# Mutating a minibinder against a Caldilineaceae ester cyclase

The target is an ester cyclase from a Caldilineaceae bacterium.

Target sequence: MMTESNIQLVREWVEVGWNQSDPDRLADFFPPTFMNEGQPATVDVLIQWNERQRTAFPDIHYEIEDIFATDDRVALRWMATATHTGTLWGFIPSTRKHASWKGIHMLRIVDGRIAEIWATSDIPSMLQQLGVTLQLPEST

Starting binder sequence: MILKFDFEVDPENQTVTITADSLDNGIRKATFTLEELKLMFFSIQGNDPLSRAIKSVLRELIEELEAQ

Predicted complex (target, then binder):
């Protein structure tokens, strides 16, 4: 069925793109341009994002906790586990602490490719586990 | 660890310098291009108040560079 094949596409994307972080295979999952959080994006953006993640968390691993599809949408809930041994976001030095945090993705699939990504993750929990407090200068 | 941040926008070079001050670990500076700021914006995946605050700051910096 179409929804089952959409789920399998997303499962493969998580394994190949997130866990294996294989830049040569990542283009298989996307059209040349797709929407990420309401903005146009390309696979090159995701490759750079994966490289930054693996700099901070070389051992990061993602587990799908739940996944379902209806029509052209796929939603998944996931957990990440990692050890913070590199610089996060370019300016948070290694804490050497282990963290686990959760998130969700909501995706739209068009012609067997991921055309739209919306995501959220528990950044406060991750930073708290790393013992990091951010103090922004220009508050609300 | 407490990190205090400051931002300097350089429209001529299309960069932002982020200064992160850690009381015990000193001051770190990193300079980011417009494309690197956009990557950072997309990398912060959350809708909690902290993530929204960080993304709001990044969006202002991106808009300031694009407005030149």

All structures and binding outcomes here are computer predictions; none was measured.

## 1. I44M/Q45L

How does the starting binder respond to I44M/Q45L, in the loop between its helices?

Result: Computed binding stays about level. I44 rested against target W89, whereas M44 only grazes target I123. Q45 formed a backbone hydrogen bond with target S121, whereas L45 leans on target T120. The new contacts may offset the lost ones. The starting binder remains the working design.

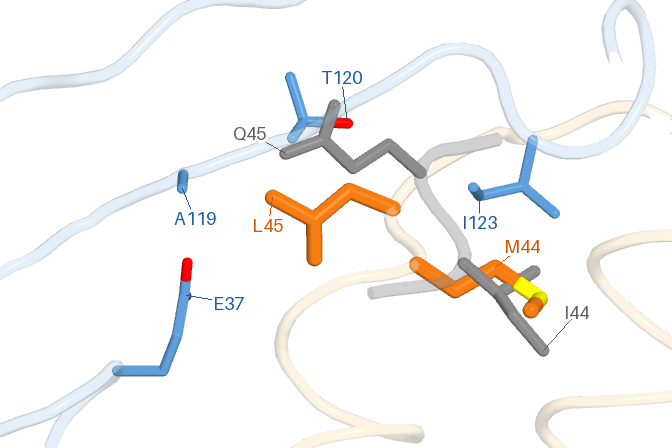
I44M/Q45L near target E37, A119, T120 and I123, with the old binder overlaid on the new pose, old side chains gray, new ones orange and target residues blue. These views use one predicted model apiece and draw its polar contacts as dashes; a bond that most other predictions lack is treated as absent in the text.

## 2. F42L

What does F42L do in the binder's first helix?

Result: Computed binding hardly moves. F42 lay against target Q39, and the smaller leucine meets target E37 instead, so the aromatic ring seems dispensable at this stage. The working design keeps F42.

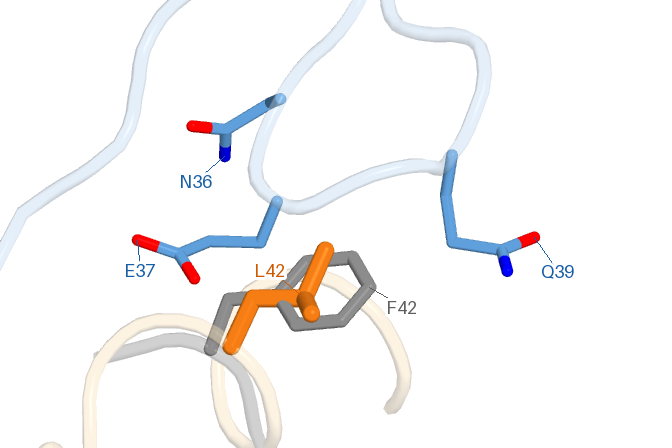
F42L with target N36, E37 and Q39, the old binder overlaid on the new pose.

## 3. L3R

What follows from L3R in the binder's first strand?

Result: Computed binding goes down. L3 nestles against target I92 and L134 while its backbone hydrogen-bonds to target T133 and Q135, pairing the strands of the two proteins. With arginine, the binder cannot be placed reliably. A charge probably suits this hydrophobic patch poorly, and L3 stays.

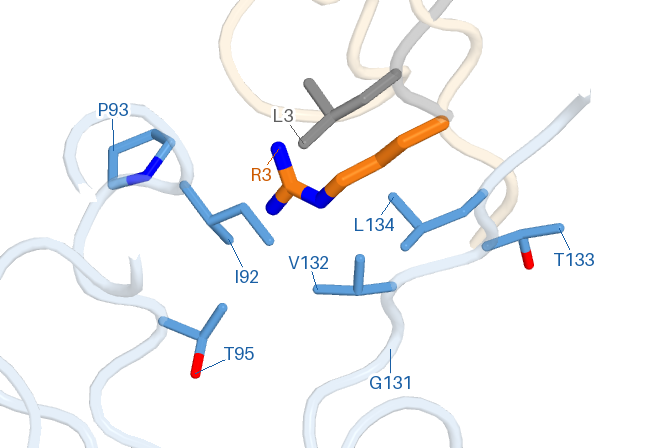
L3R beside target I92, P93, T95 and G131 through L134.

## 4. E36P

How does the binder fare with E36P in its first helix?

Result: Down goes computed binding, and the pose becomes uncertain. E36 only brushes target R52, so there is little direct contact to lose. More likely, proline disturbs the helix because it lacks a backbone amide hydrogen. The mutation is dropped.

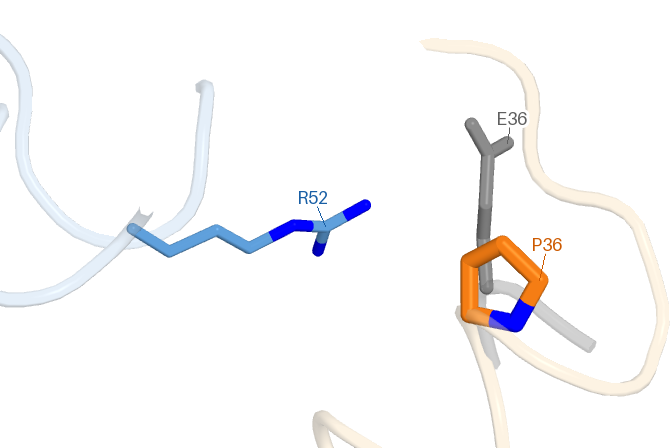
E36P next to target R52.

## 5. F42L/S51R

What happens when F42L joins S51R, in the binder's second helix?

Result: The pair sends computed binding down. F42 contacted target Q39 and S51 skimmed target I123, but the variant has no dependable pose. Since F42L alone was neutral, suspicion falls on placing a long, charged arginine near that isoleucine, although the combination could be responsible. Neither is kept.

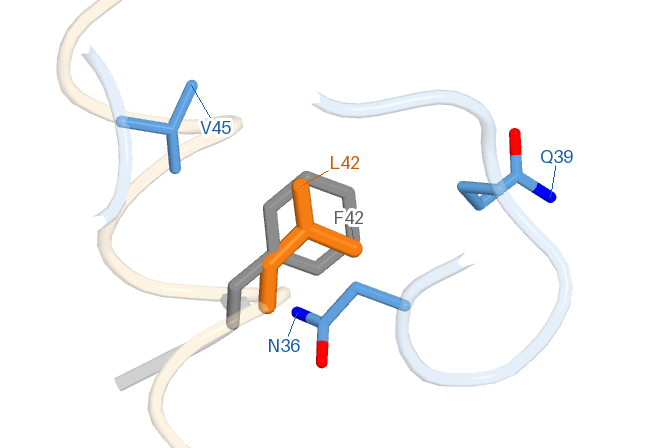
F42L with target N36, Q39 and V45, the variant overlaid on the earlier design's pose.

## 6. L3R/S51A

What comes of combining L3R with S51A in the binder?

Result: Computed binding goes down, with no trustworthy placement. L3 had hydrophobic contact with target I92 and L134, and S51 a faint one with target I123. L3R alone caused a similar setback, so this says little about alanine at 51. The working design is unchanged.

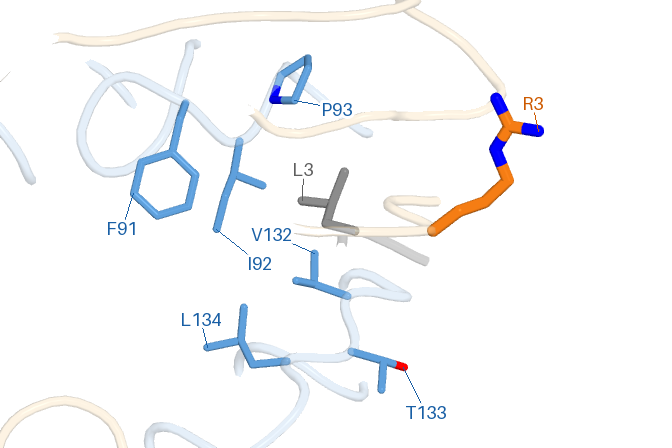
L3R among target F91, I92, P93, V132, T133 and L134.

## 7. L3W/K4N

How does the binder's first strand take L3W/K4N?

Result: Here computed binding goes down and the pose is unresolved. Tryptophan may be too bulky for leucine's place against target I92 and L134. Asparagine, meanwhile, favors strands less than the lysine that lay along target Q135. Either could be at fault, and both are discarded.

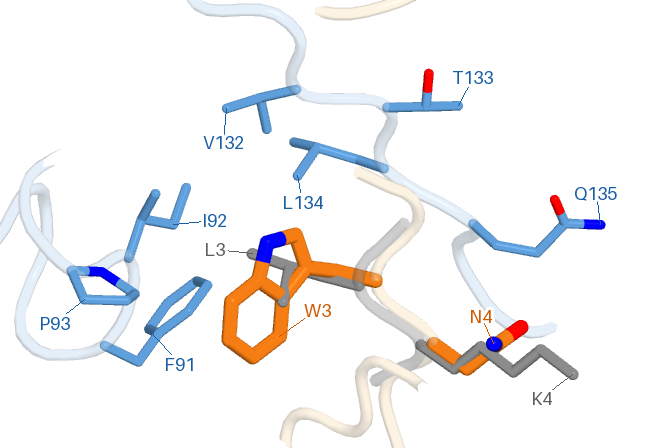
L3W/K4N alongside target F91 through P93 and V132 through Q135.

## 8. M40F

What is the effect of M40F in the binder's first helix?

Result: Computed binding holds roughly steady. M40 touches target F91, while phenylalanine meets target W49 and W89. This aromatic region accommodates the ring, but exchanging partners brings no clear benefit. The working design retains M40.

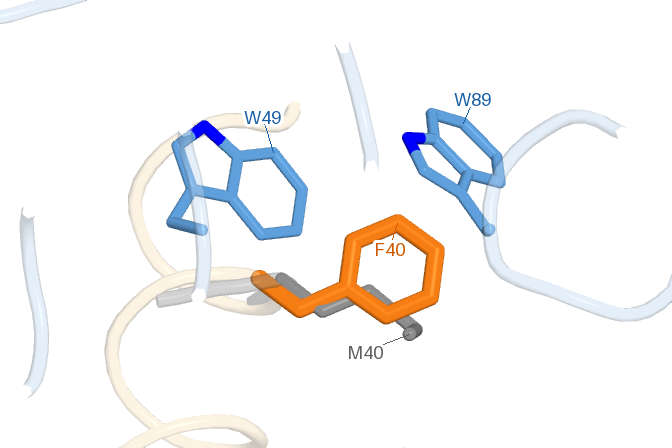
M40F with target W49 and W89, the old binder overlaid on the new pose.

## 9. M40L

What does M40L do at the same binder position?

Result: Computed binding goes up. The contact shifts from target F91 to target W89, and binder F42 gains a contact with target N36. Phenylalanine also reached W89 without helping, so the advantage may lie in leucine's shape: it is less flexible than methionine and less bulky than phenylalanine. M40L enters the working design.

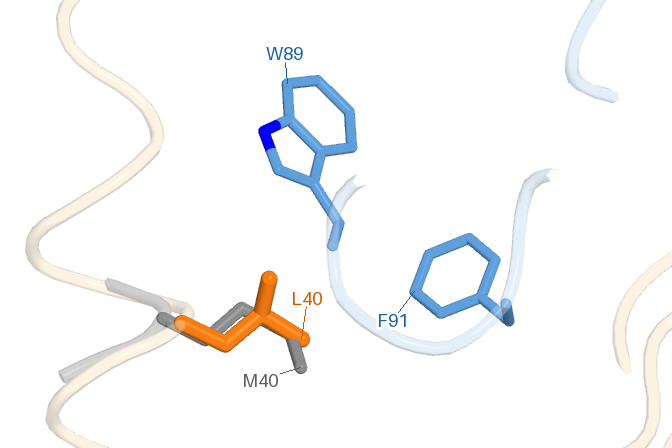
M40L beside target W89 and F91.

## 10. D48E

How does D48E, in the binder's loop between the helices, affect the working design?

Result: The mutation brings computed binding down. D48 sits against target P124, which glutamate scarcely reaches, and binder F42 loses target N36. The charge is the same, so the extra methylene probably spoils the local fit. D48 is retained.

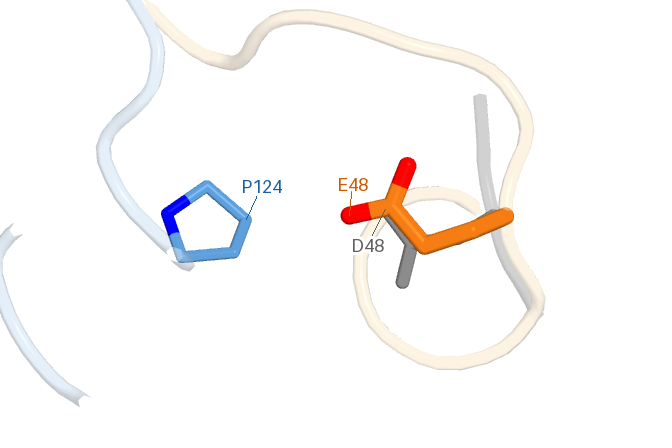
D48E near target P124, the old binder overlaid on the new pose.

## 11. M1V/L50V

What about M1V/L50V, in the binder's first strand and second helix?

Result: Computed binding goes down. V1 preserves the backbone hydrogen bonds to target G131 and T133 but loses methionine's contact with target P93. L50 grazed target L127, while V50 has no consistent partner. Shorter reach could matter at either site, and neither mutation is adopted.

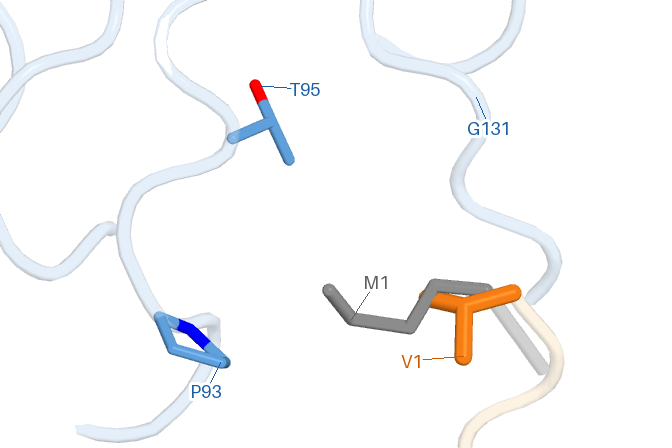
M1V with target P93, T95 and G131.

## 12. E36W

Where does E36W, in the binder's first helix, take the design?

Result: It takes computed binding down. E36 merely brushed target R52, whereas tryptophan contacts target W49, R52 and W89. Binder L3 also gains target V132, and binder F42 trades target N36 for Q39. However, binder I44 loses target W89 and binder I54 loses target L134. The large ring may win its contacts by displacing a better arrangement. E36 stays.

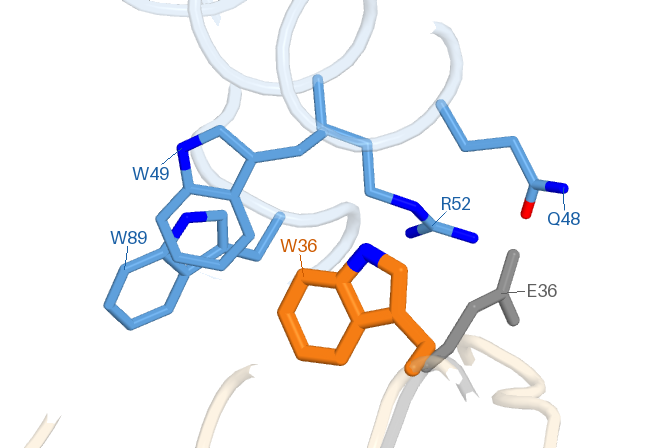
E36W with target Q48, W49, R52 and W89, the old binder overlaid on the new pose.

## 13. L39E/Q45K

How does L39E/Q45K play out in the binder's first helix and following loop?

Result: Computed binding goes down sharply, leaving no credible pose. L39 lay against target Q48, W49 and R52, and Q45 hydrogen-bonded to target S121 through the backbone. Burying glutamate against a tryptophan is plausibly costly, even with arginine nearby, but lysine could also upset the loop. Their effects cannot be separated, and both are rejected.

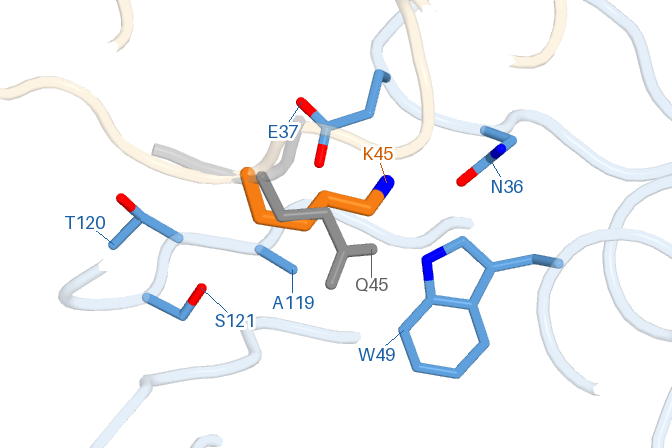
Q45K near target N36, E37, W49, A119, T120 and S121.

## 14. L3I/N25A

What changes with L3I/N25A, in the binder's first and third strands?

Result: Computed binding is essentially unchanged. Isoleucine keeps leucine's contacts with target I92 and L134 and the backbone pairing, though it loses target P93. Binder residue 25 only skims that proline as either asparagine or alanine. Position 3 appears to accept a similarly sized hydrophobic residue, but the working design stays as it is.

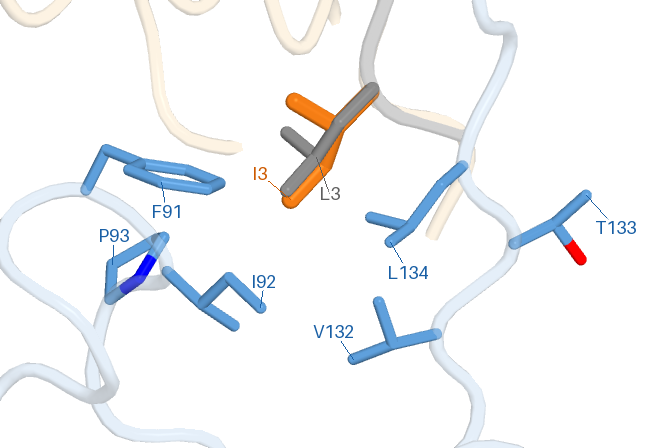
L3I among target F91, I92, P93, V132, T133 and L134.

## 15. E36D/S43E

What does the binder's first helix make of E36D/S43E?

Result: With this pair, computed binding goes up. S43 hydrogen-bonded to target W49; E43 instead lies against target W49 and R52 and forms a salt bridge with the arginine. D36 gives up glutamate's faint contact with R52. Elsewhere, binder F32 gains target G90 and binder I54 loses target L134. The salt bridge is an appealing explanation, but neither mutation was tested alone. Both join M40L in the working design.

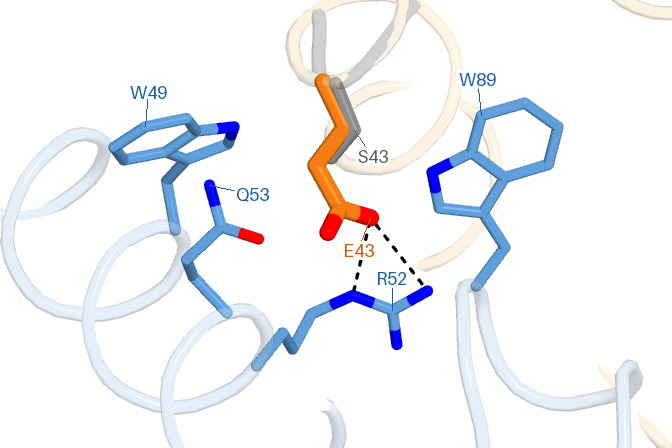
S43E with target W49, R52, Q53 and W89.

## 16. L3I/L39V

How does L3I/L39V fare in the binder's first strand and first helix?

Result: Computed binding goes up, although both positions keep their partners: target I92 and L134 for I3, and target Q48, W49 and R52 for V39. Binder F5, D6 and A20 gain target Q135, P137 and F91, respectively, while binder F7 loses target P137 and binder I54 loses target W89. The binder may settle differently, but the contacts give no clear cause and neither mutation is isolated. Both are carried forward.

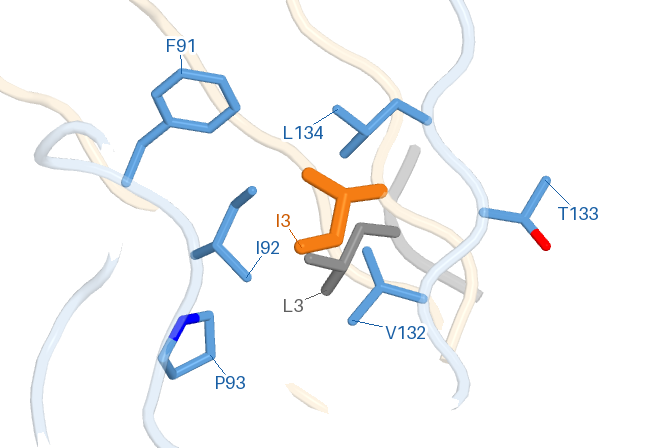
L3I beside target F91 through P93 and V132 through L134.

## 17. F5L

What does F5L do in the binder's first strand?

Result: Up goes computed binding. F5 touched target F91, L134, Q135 and L136; leucine keeps only F91 and the backbone hydrogen bond to Q135. Binder F7 now reaches target L136 and P137, while binder D6 loses P137. The smaller side chain may leave room for F7 to settle against the target. F5L joins the working design.

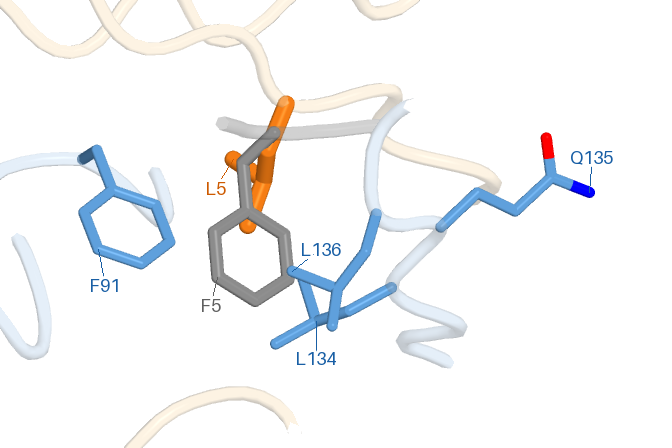
F5L with target F91, L134, Q135 and L136.

## The final design and what the target wants

The best design carries L3I/F5L/E36D/L39V/M40L/S43E. Its computed binding is far above the starting binder's, and its interface is predicted with confidence.

Final binder sequence: MIIKLDFEVDPENQTVTITADSLDNGIRKATFTLEDLKVLFFEIQGNDPLSRAIKSVLRELIEELEAQ

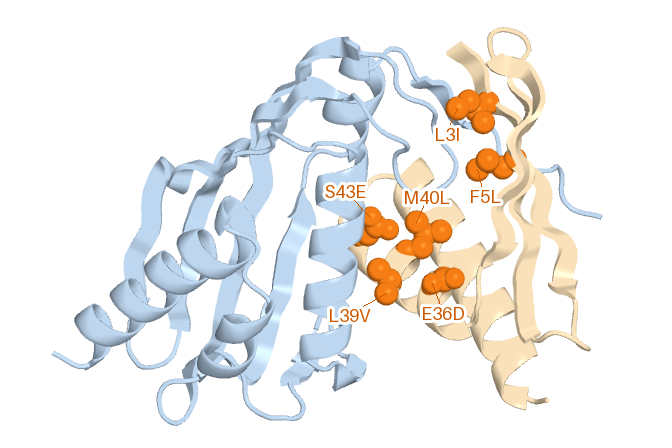
The whole final complex, with the target pale blue, the binder pale orange and side chains that differ from the start as orange spheres.

The predictions favor a binder strand whose backbone pairs with target G131, T133 and Q135 through positions 1, 3 and 5. Its side chains should be hydrophobic and moderately sized: isoleucine or leucine at 3 against target I92 and L134, and leucine at 5 against target F91. Binder M1 covers target P93, and binder F7 covers target L136 and P137.

On the binder's first helix, the predictions favor aliphatic residues facing the target's tryptophans, with valine at 39 by W49 and leucine at 40 by W89. Glutamate at 43, introduced together with D36, supplies an opposite charge for target R52. Binder F42 ends up against target N36, V45, L46 and W49, though leucine was tolerated early on.

In the binder's loop, the favored design keeps I44 on target W89, Q45 and N47 hydrogen-bonding to the target's T120–S121 stretch, and the short D48 against target P124. Binder L50 and I54 add hydrophobic contact with target L134 and L136.

The predictions argue against arginine at binder position 3, proline or tryptophan at 36, and glutamate at 48. L3W/K4N, F42L/S51R, M1V/L50V and especially L39E/Q45K are disfavored as pairs, with individual blame uncertain. Overall, they favor side chains that fit alongside their neighbors over those that simply touch more of the target.